# Mutating a minibinder against a molybdenum cofactor synthesis protein

The target is a molybdenum cofactor synthesis domain-containing protein from Actinomycetes.

Target sequence: MIVASNRAAAGVYSDESGPLLAEGLRALGFEVGEPVVVPDGEPVGEALRGAVADGVDVVFTSGGTGINPTDRTPDVTAAVLDYQVPGIAEALRAYAVPRIPTAMLSRGLAGVAGRTLIVNLPGSRGGAKDGLAVLGPILGHAVDQLRGGDHPRSDPGGHA

Starting binder sequence: EEEEEEEDRRRFREFLRRQSGEDEEEDVNAAIYEQMFRVWRANGGRPISYRFVFRVRRVRRRQ

A model of the two together, with the target as the first chain:
């Protein structure tokens, strides 16, 4: 067996970030499959659009949220989103900054495309852990809201 | 074609070794490793920055 110790692969498996995310989300009533592995840039956008088309409830991305020119995940994410949910991104940074001041450099976004909530996470083990801590309390509600907002209300009388 | 792929796999293992500076015989999920190889090969065998996309579904109960 091989642990790919390069930063991209090691960040997901050597620190158990993927299993940690899956275990935490499972405890909250979600299922998480194996991640889709793609190169930086437009392939991330394509993966996001595929997930939205498949009707998944939530997408987390890992990596590419810094200020390096090759950190394009937020840019391709913005092109996919119908609208942003800035409070999520703000909460993630606010949670991390006291421990890790360089979290201020994160350009990660969160938002909605179709009925799917998309959230950018830093590529580190800490990013997955922070994501669970911040989003765990509200993830079920967010998914419920997206489903209710897309389904006709029982009282559509006031709808124009 | 088979021989070319085997050579590419050897080069990929060397790429991973150079990135880590150690033997790459650690435990890695085989499906993830294969995805990384295919992505690396499609990029012409050049250095690459990987991104991971986790797809999450709410488990629905019928009651």
């Amino acid at each position: 067996m091989i642990v790919a110790s390069n930063r991209a692969a090691a960040g997901v498996y050597s620190d158990e970030s993927g299993p940690l995310l899956a275990e935490g989300l499972r405890a909250l009533g979600f299922e998480v499959g194996e991640p889709v592995v793609v190169p930086d840039g437009e392939p991330v956008g394509e993966a996001l659009r595929g997930a939205v088309a498949d009707g998944v409830d939530v997408v987390f991305t890992s990596g590419g949220t810094g200020i390096n020119p090759t950190d394009r995940t937020p840019d391709v994410t913005a092109a996919v989103l119908d609208y942003q949910v800035p409070g999520i991104a703000e909460a993630l940074r606010a949670y991390a900054v006291p421990r890790i001041p360089t979290a201020m450099l994160s350009r990660g976004l969160a938002g909605v495309a179709g009925r799917t909530l998309i959230v950018n996470l830093p590529g580190s083990r800490g990013g997955a852990k922070d994501g669970l801590a911040v989003l765990g309390p509200i993830l079920g509600h967010a998914v419920d809201q997206l489903r209710g907002g897309d389904h006709p209300r029982s009282d559509p009388g006031g709808h124009a | 074609e088979e021989e070319e792929e085997e050579e590419d796999r050897r080069r990929f293992r060397e790429f991973l070794r150079r990135q880590s500076g150690e033997d790459e015989e650690e435990d890695v999920n085989a499906a993830i490793y294969e995805q990384m190889f295919r992505v690396w090969r499609a990029n012409g065998g050049r250095p690459i920055s990987y991104r991971f996309v986790f797809r999450v579904r709410r488990v629905r109960r019928r009651q």

All structures and binding effects here are computed estimates that experiments would have to confirm.

## Trial 1: V28I, Y50F, F54W

Problem: Should I worry that V28I, Y50F and F54W might wreck binding?

Solution: Yes, predicted binding is far worse, so the starting design remains the template, the best design so far. In its strand, F54 packs among target G18, L21, V32, P35 and F60, and Y50 rests on target V37. Binder loop residue V28 only grazes target I2. The variant cannot be placed reliably on the target, so contacts cannot explain the loss.

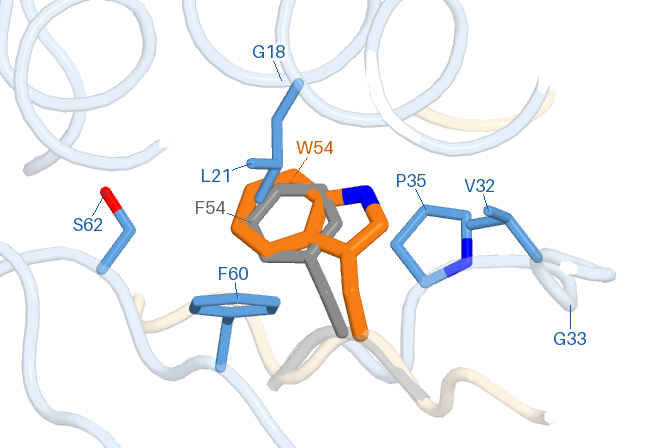
F54W beside target L21, V32, P35 and F60, with the old side chain gray, the new one orange and target residues blue. Here and below, any dashes link polar atoms that lie close in one sampled model; the description keeps to bonds found in a majority of the models.

## Trial 2: E26D, N29E, F54Y

Problem: What is the verdict on E26D, N29E and F54Y?

Solution: Neutral, by prediction, and the template stays. Binder Y54 keeps most of phenylalanine's packing and the backbone hydrogen bond to target F60, suggesting that another aromatic ring fits here. Binder E29 comes near the like charge of target E34 without evident net cost, while position 26 has no lasting contact either way.

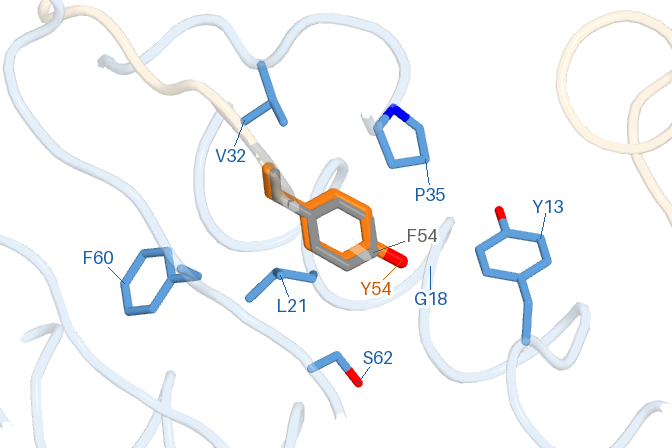
F54Y among target G18, L21, V32 and P35.

## Trial 3: E25D, E26P, Q35L

Problem: Can E25D, E26P and Q35L be regarded as beneficial for engaging the target?

Solution: No, they are predicted to be inconsequential and are not kept. On the binder's third helix, leucine cannot make Q35's hydrogen bonds to the backbone of target P35 and V37, but it still packs against V37. A new backbone bond from binder R55 to target G33 may compensate. Neither D25 nor P26 holds the target steadily.

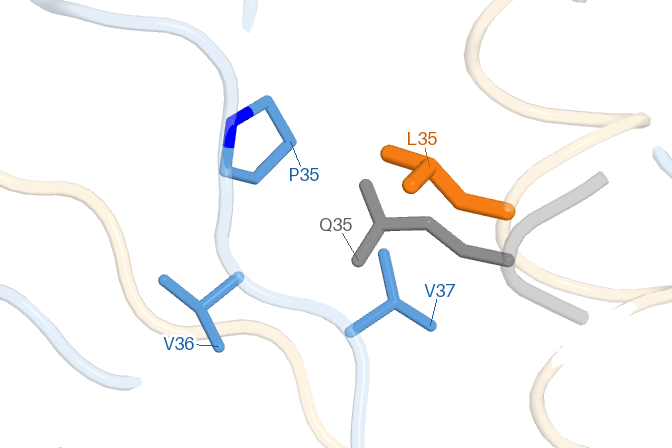
Q35L beside target P35, V36 and V37.

## Trial 4: N29P, I48V, F54W

Problem: Does the N29P, I48V, F54W variant retain less predicted affinity than the template?

Solution: No, it is predicted to hold more, and it becomes the template. Binder W54 keeps all of phenylalanine's contacts and also reaches target S62, so the larger ring plausibly fills this mostly nonpolar site better. In the binder's loops, P29 gains packing against target Y13, and V48 preserves the contact with target P39. Binder R60 also loses a like-charge encounter with target R147. No mutation can take sole credit, and F54W's presence in trial 1 suggests that its companions matter.

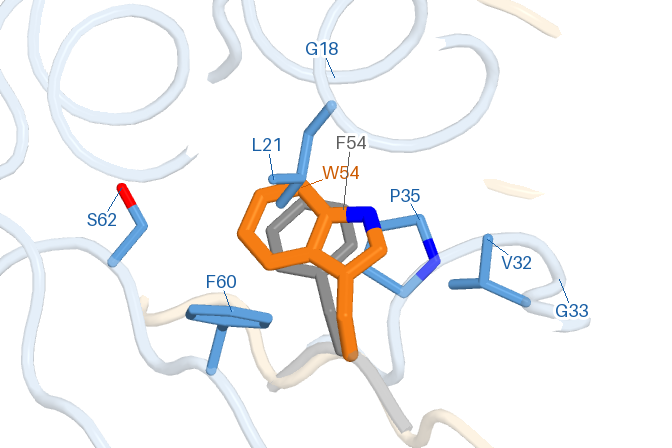
F54W among target L21, V32, P35, F60 and S62.

## Trial 5: P29A, F52Y, Q63K

Problem: Do P29A, F52Y and Q63K make this a weaker binder?

Solution: No, modelled binding is about unchanged, so the template stays. Binder A29 gives up proline's contact with target Y13. In the strand, Y52 still lies against target Y13, P35 and V37, trading packing on V12 for S62, so the retained ring seems to do much the same job. The binder's terminal residue 63 remains unengaged.

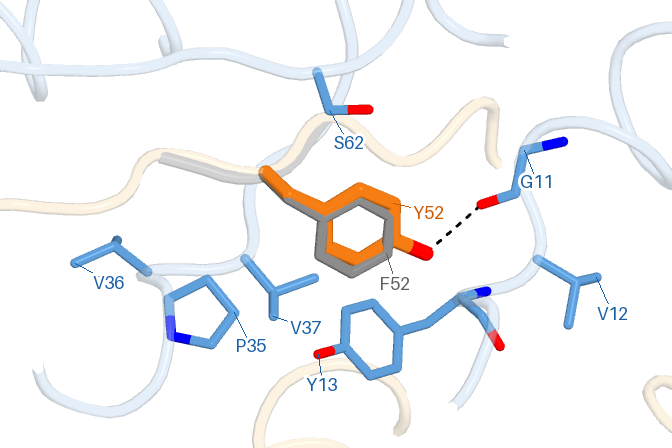
F52Y among target V12, Y13, P35, V37 and S62.

## Trial 6: D27L, R51E, F52K

Problem: Would the D27L, R51E, F52K variant be a stronger or a weaker candidate?

Solution: Much weaker, the prediction says, and it is dropped. Binder R51 forms salt bridges with target D40 and D71, whereas glutamate puts a negative charge beside both, probably turning attraction into repulsion. Binder K52 loses the ring's packing against target V12, Y13 and V37. Both positions keep their backbone bonds, which suggests that strand pairing alone is insufficient. On the second helix, L27 exchanges target N6 for M1 and V3.

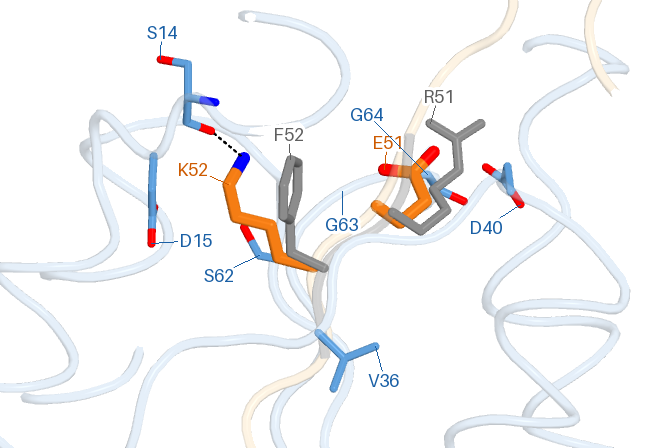
R51E and F52K near target D15, D40, S62 and G64.

## Trial 7: Q35F, R55V, R58Q

Problem: I'm worried that Q35F, R55V and R58Q might ruin binding. Should I be?

Solution: Yes, binding is predicted to worsen greatly, and the template stands. Binder strand residues R55 and R58 form salt bridges with target D54 and D144, respectively, which neutral replacements cannot do. Phenylalanine likewise lacks the amide through which binder Q35 bonds to the target backbone. These are plausible costs, but the variant has no dependable bound model to check them against.

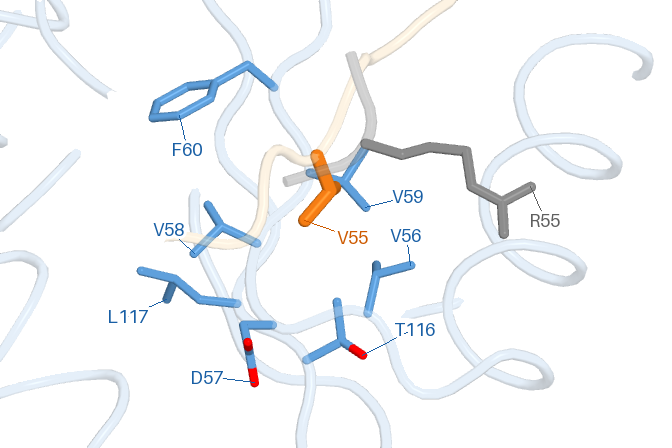
R55V, with the variant laid onto the template's pose, near target V56, D57 and V58.

## Trial 8: R51I, W54E, R58P

Problem: What is the verdict on R51I, W54E and R58P?

Solution: Severely detrimental to predicted binding, so none is kept. Binder I51 loses the salt bridges to target D40 and D71. Binder E54 brings a charge into a largely nonpolar site and packs only against target L21 and P35. Binder P58, lacking both a backbone NH and a charge, loses the hydrogen bonds to target D57 and G140 and the salt bridge to D144. Any of these strand changes could contribute.

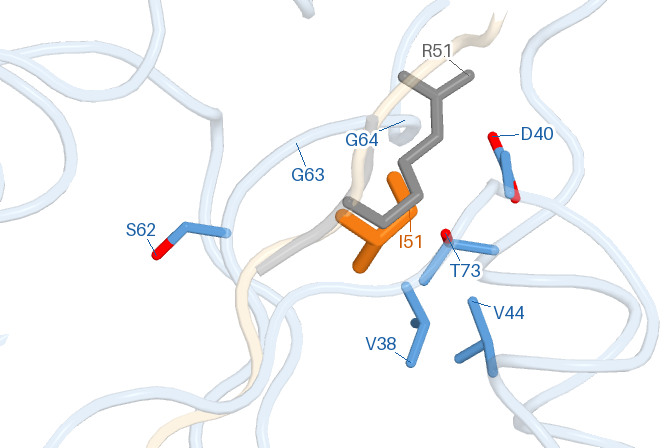
R51I beside target V38, D40, V44 and G63.

## Trial 9: S20Y, V39A, W54F

Problem: Can S20Y, V39A and W54F be considered helpful for target engagement?

Solution: No, they are computed to be detrimental and are discarded. Returning binder position 54 to phenylalanine loses packing against target V32 and S62, consistent with a preference for the larger ring. The helix mutations could also matter: binder A39 offers target P39 a smaller side chain, and position 20 moves from target A8 to V12.

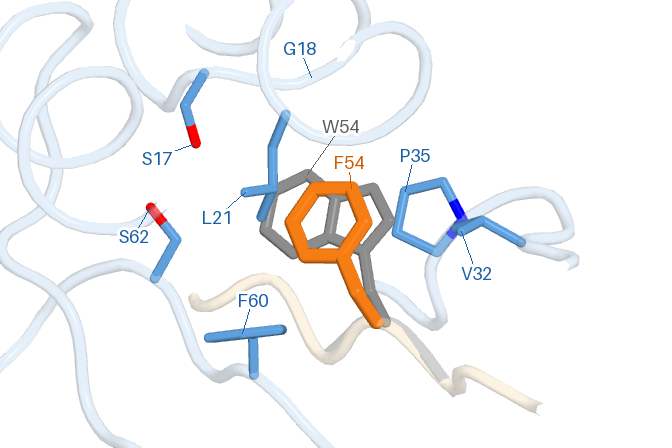
W54F among target L21, V32, F60 and S62.

## Trial 10: Q35N, W54L, R57A

Problem: Does the Q35N, W54L, R57A variant retain less computed affinity than the template?

Solution: Yes, it is predicted to retain far less and is set aside. Binder L54 is hydrophobic but loses packing against target G18, F60 and S62, hinting that size and shape count too. The shorter N35 misses the hydrogen bonds to target P35 and V37. In the strand, A57 stays paired with target E31 but loses arginine's bonds to the backbone of target D54 and G55.

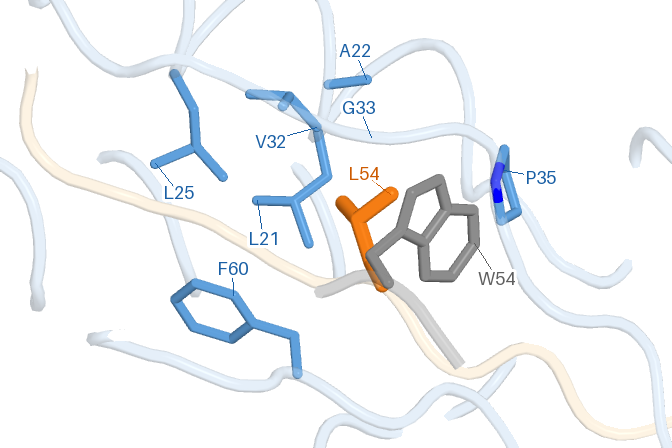
W54L among target L21, A22, V32 and P35.

## Trial 11: M36R, S49P, R57E

Problem: Do M36R, S49P and R57E weaken this binder?

Solution: Yes, predicted binding is much weaker, and the template is unchanged. No trustworthy bound arrangement emerges, so explanations are tentative. Proline could disturb the backbone bond between binder loop residue S49 and target D40. Binder E57 would sit near the acidic target residues E31 and D54, and R36 would add a charge where the helix's methionine touches target V12.

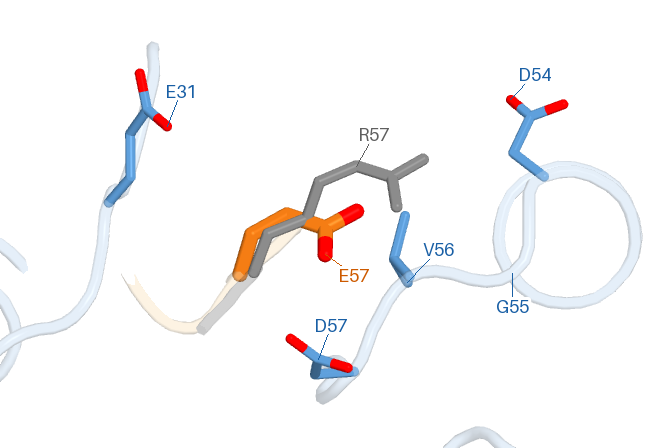
R57E near target E31, D54, G55 and D57.

## Trial 12: I32A, W54Q, R57K

Problem: Would I32A, W54Q and R57K give a stronger or a weaker candidate?

Solution: Weaker, as modelled, so they are not adopted. On the binder's third helix, I32 contacts target Y13, E34, P35 and V37, while alanine merely brushes V37. Binder Q54 gains a hydrogen bond to target G33 but loses much of tryptophan's packing, and K57 drops the bonds to target D54 and G55. The new polar contact apparently cannot repay these losses.

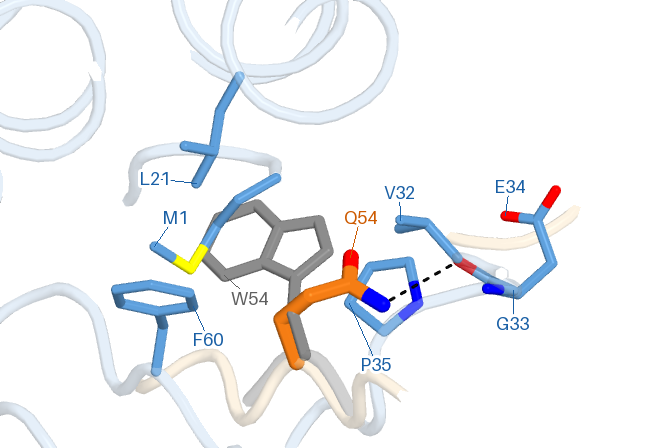
W54Q among target V32, G33, P35 and F60.

## Trial 13: S20I, Y50F, V59R

Problem: Should I worry that S20I, Y50F and V59R might wreck binding?

Solution: No, they are expected to enhance it, and this variant becomes the template. On the first helix, I20 packs against target N6 and A10, where serine met A8. Binder F50 keeps target V37 and exchanges V12 for packing and a backbone hydrogen bond with N6. Binder Q19 and P47 also gain contacts near the target's N-terminus, so a broader grip there may explain the gain, though no mutation is isolated. Loop residue R59 keeps valine's backbone bond to target G29.

With Y50F and F54W now both accepted, the result of trial 1 may reflect V28I or the different surrounding sequence.

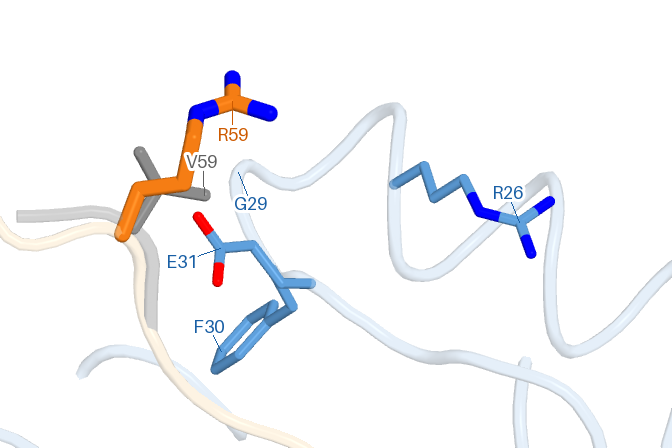
V59R beside target R26, G29, F30 and E31.

## Trial 14: I32T, S49K, R58P

Problem: What is the verdict on I32T, S49K and R58P?

Solution: Detrimental, by prediction, so the template stays. Binder P58 again loses the salt bridge to target D144 and the hydrogen bonds to D57 and G140. The more polar T32 bonds to target E34 but gives up packing against P35 and V37. Binder K49 preserves the backbone bond to target D40, making the other two mutations likelier causes.

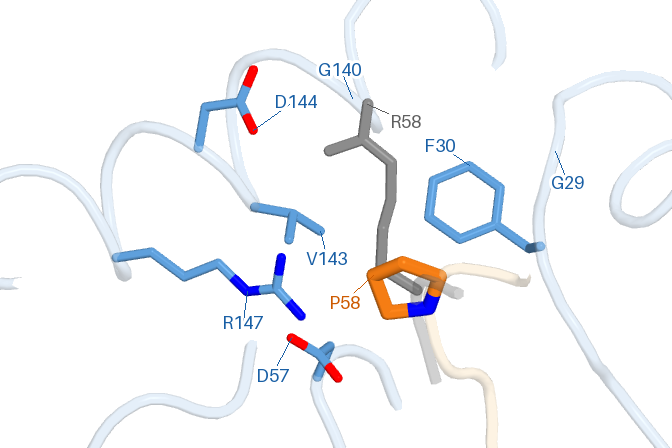
R58P near target F30, D57, G140 and D144.

## Trial 15: V39S, R55E, R59F

Problem: Can V39S, R55E and R59F be regarded as beneficial for binding?

Solution: No, they are predicted to be highly detrimental and are rejected. Reversing the charge at binder position 55 removes the salt bridge to target D54. Small, polar S39 only skims target P39, and binder V48 loses its packing there too. Binder F59 keeps the backbone bond to target G29 but no longer packs against G29 or E31. Charge and packing may both contribute.

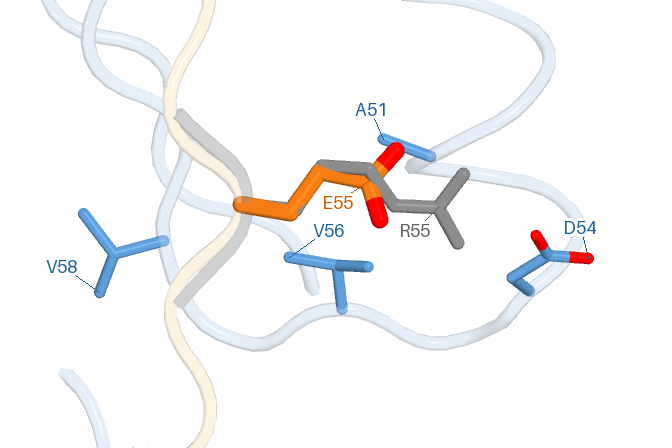
R55E beside target A51, D54 and V56.

## Trial 16: E24D, P47E, R59A

Problem: Does the E24D, P47E, R59A variant retain less predicted affinity than the template?

Solution: No, computed affinity is about the same, and the template is kept. Binder A59 preserves the backbone bond to target G29, suggesting that arginine is dispensable here. On the second helix, D24 trades a hydrogen bond with target S14 for a salt bridge with R125. That may offset loop residue E47's fainter contact with target I2.

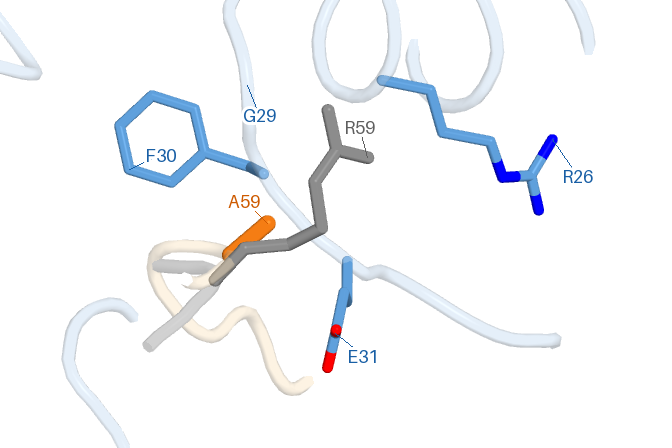
R59A beside target G29, F30 and E31.

## Trial 17: Q35E, F52W, R58Y

Problem: Do Q35E, F52W and R58Y make this a weaker binder?

Solution: Yes, much weaker in the prediction, so they are not kept. Binder E35 lacks glutamine's side-chain hydrogen-bond donor and loses steady contact with the target. Despite its size, W52 loses packing against target A9, V12 and Y13, so tryptophan may fit poorly here. Binder Y58 still lies against target F30 and G140 but cannot form the salt bridge to D144.

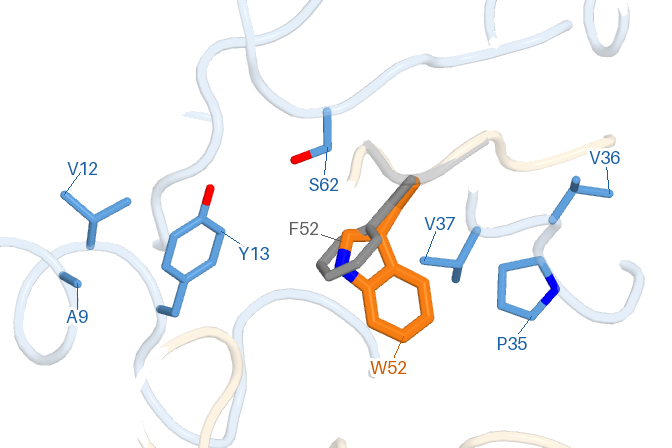
F52W among target A9, V12, Y13, P35 and V37.

## The final design

The best design overall comes from trial 13. It carries N29P, I48V and F54W from trial 4, plus S20I, Y50F and V59R. It is predicted to bind better than the starting design, and its interface is modelled with confidence.

Final binder sequence: EEEEEEEDRRRFREFLRRQIGEDEEEDVPAAIYEQMFRVWRANGGRPVSFRFVWRVRRRRRRQ

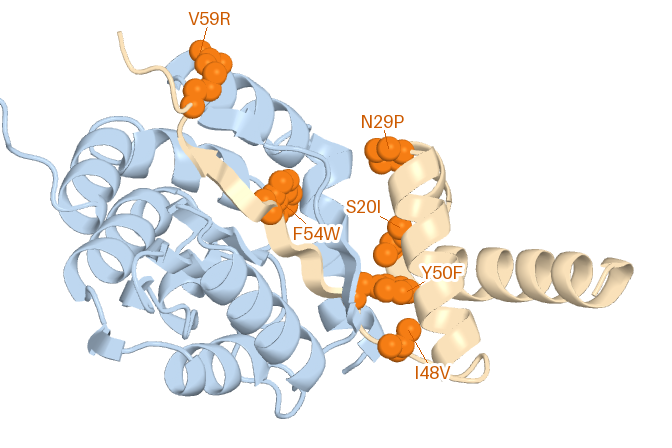
The whole final complex, with the target pale blue, the binder pale orange and side chains that differ from the start as orange spheres.

## What this target wants from a binder

The predictions favor an extended binder segment, positions 49 to 59, that pairs with the target's backbone. Because mutations come in groups, the preferences of individual positions are inferences.

Its packing positions favor phenylalanine or tyrosine at 52 and a large aromatic, preferably tryptophan, at 54. Binder F50 and the unmutated V53 and V56 add nonpolar contact. Arginines are favored at 51, 55 and 58, facing target aspartates, and at 57, reaching the target backbone. Position 59 tolerates alanine.

Outside this segment, the predictions favor hydrophobic binder residues at 20, 32 and 39, with proline at 29 a replaceable partner for target Y13. Glutamine suits position 35, although leucine is tolerated.

They argue against acidic residues at binder positions 51, 55 and 57, proline at 58, nonaromatic residues at 54, and lysine or tryptophan at 52. Variants can keep the strand's backbone bonds and still lose predicted affinity, so side chains should also match the target's shape and charge.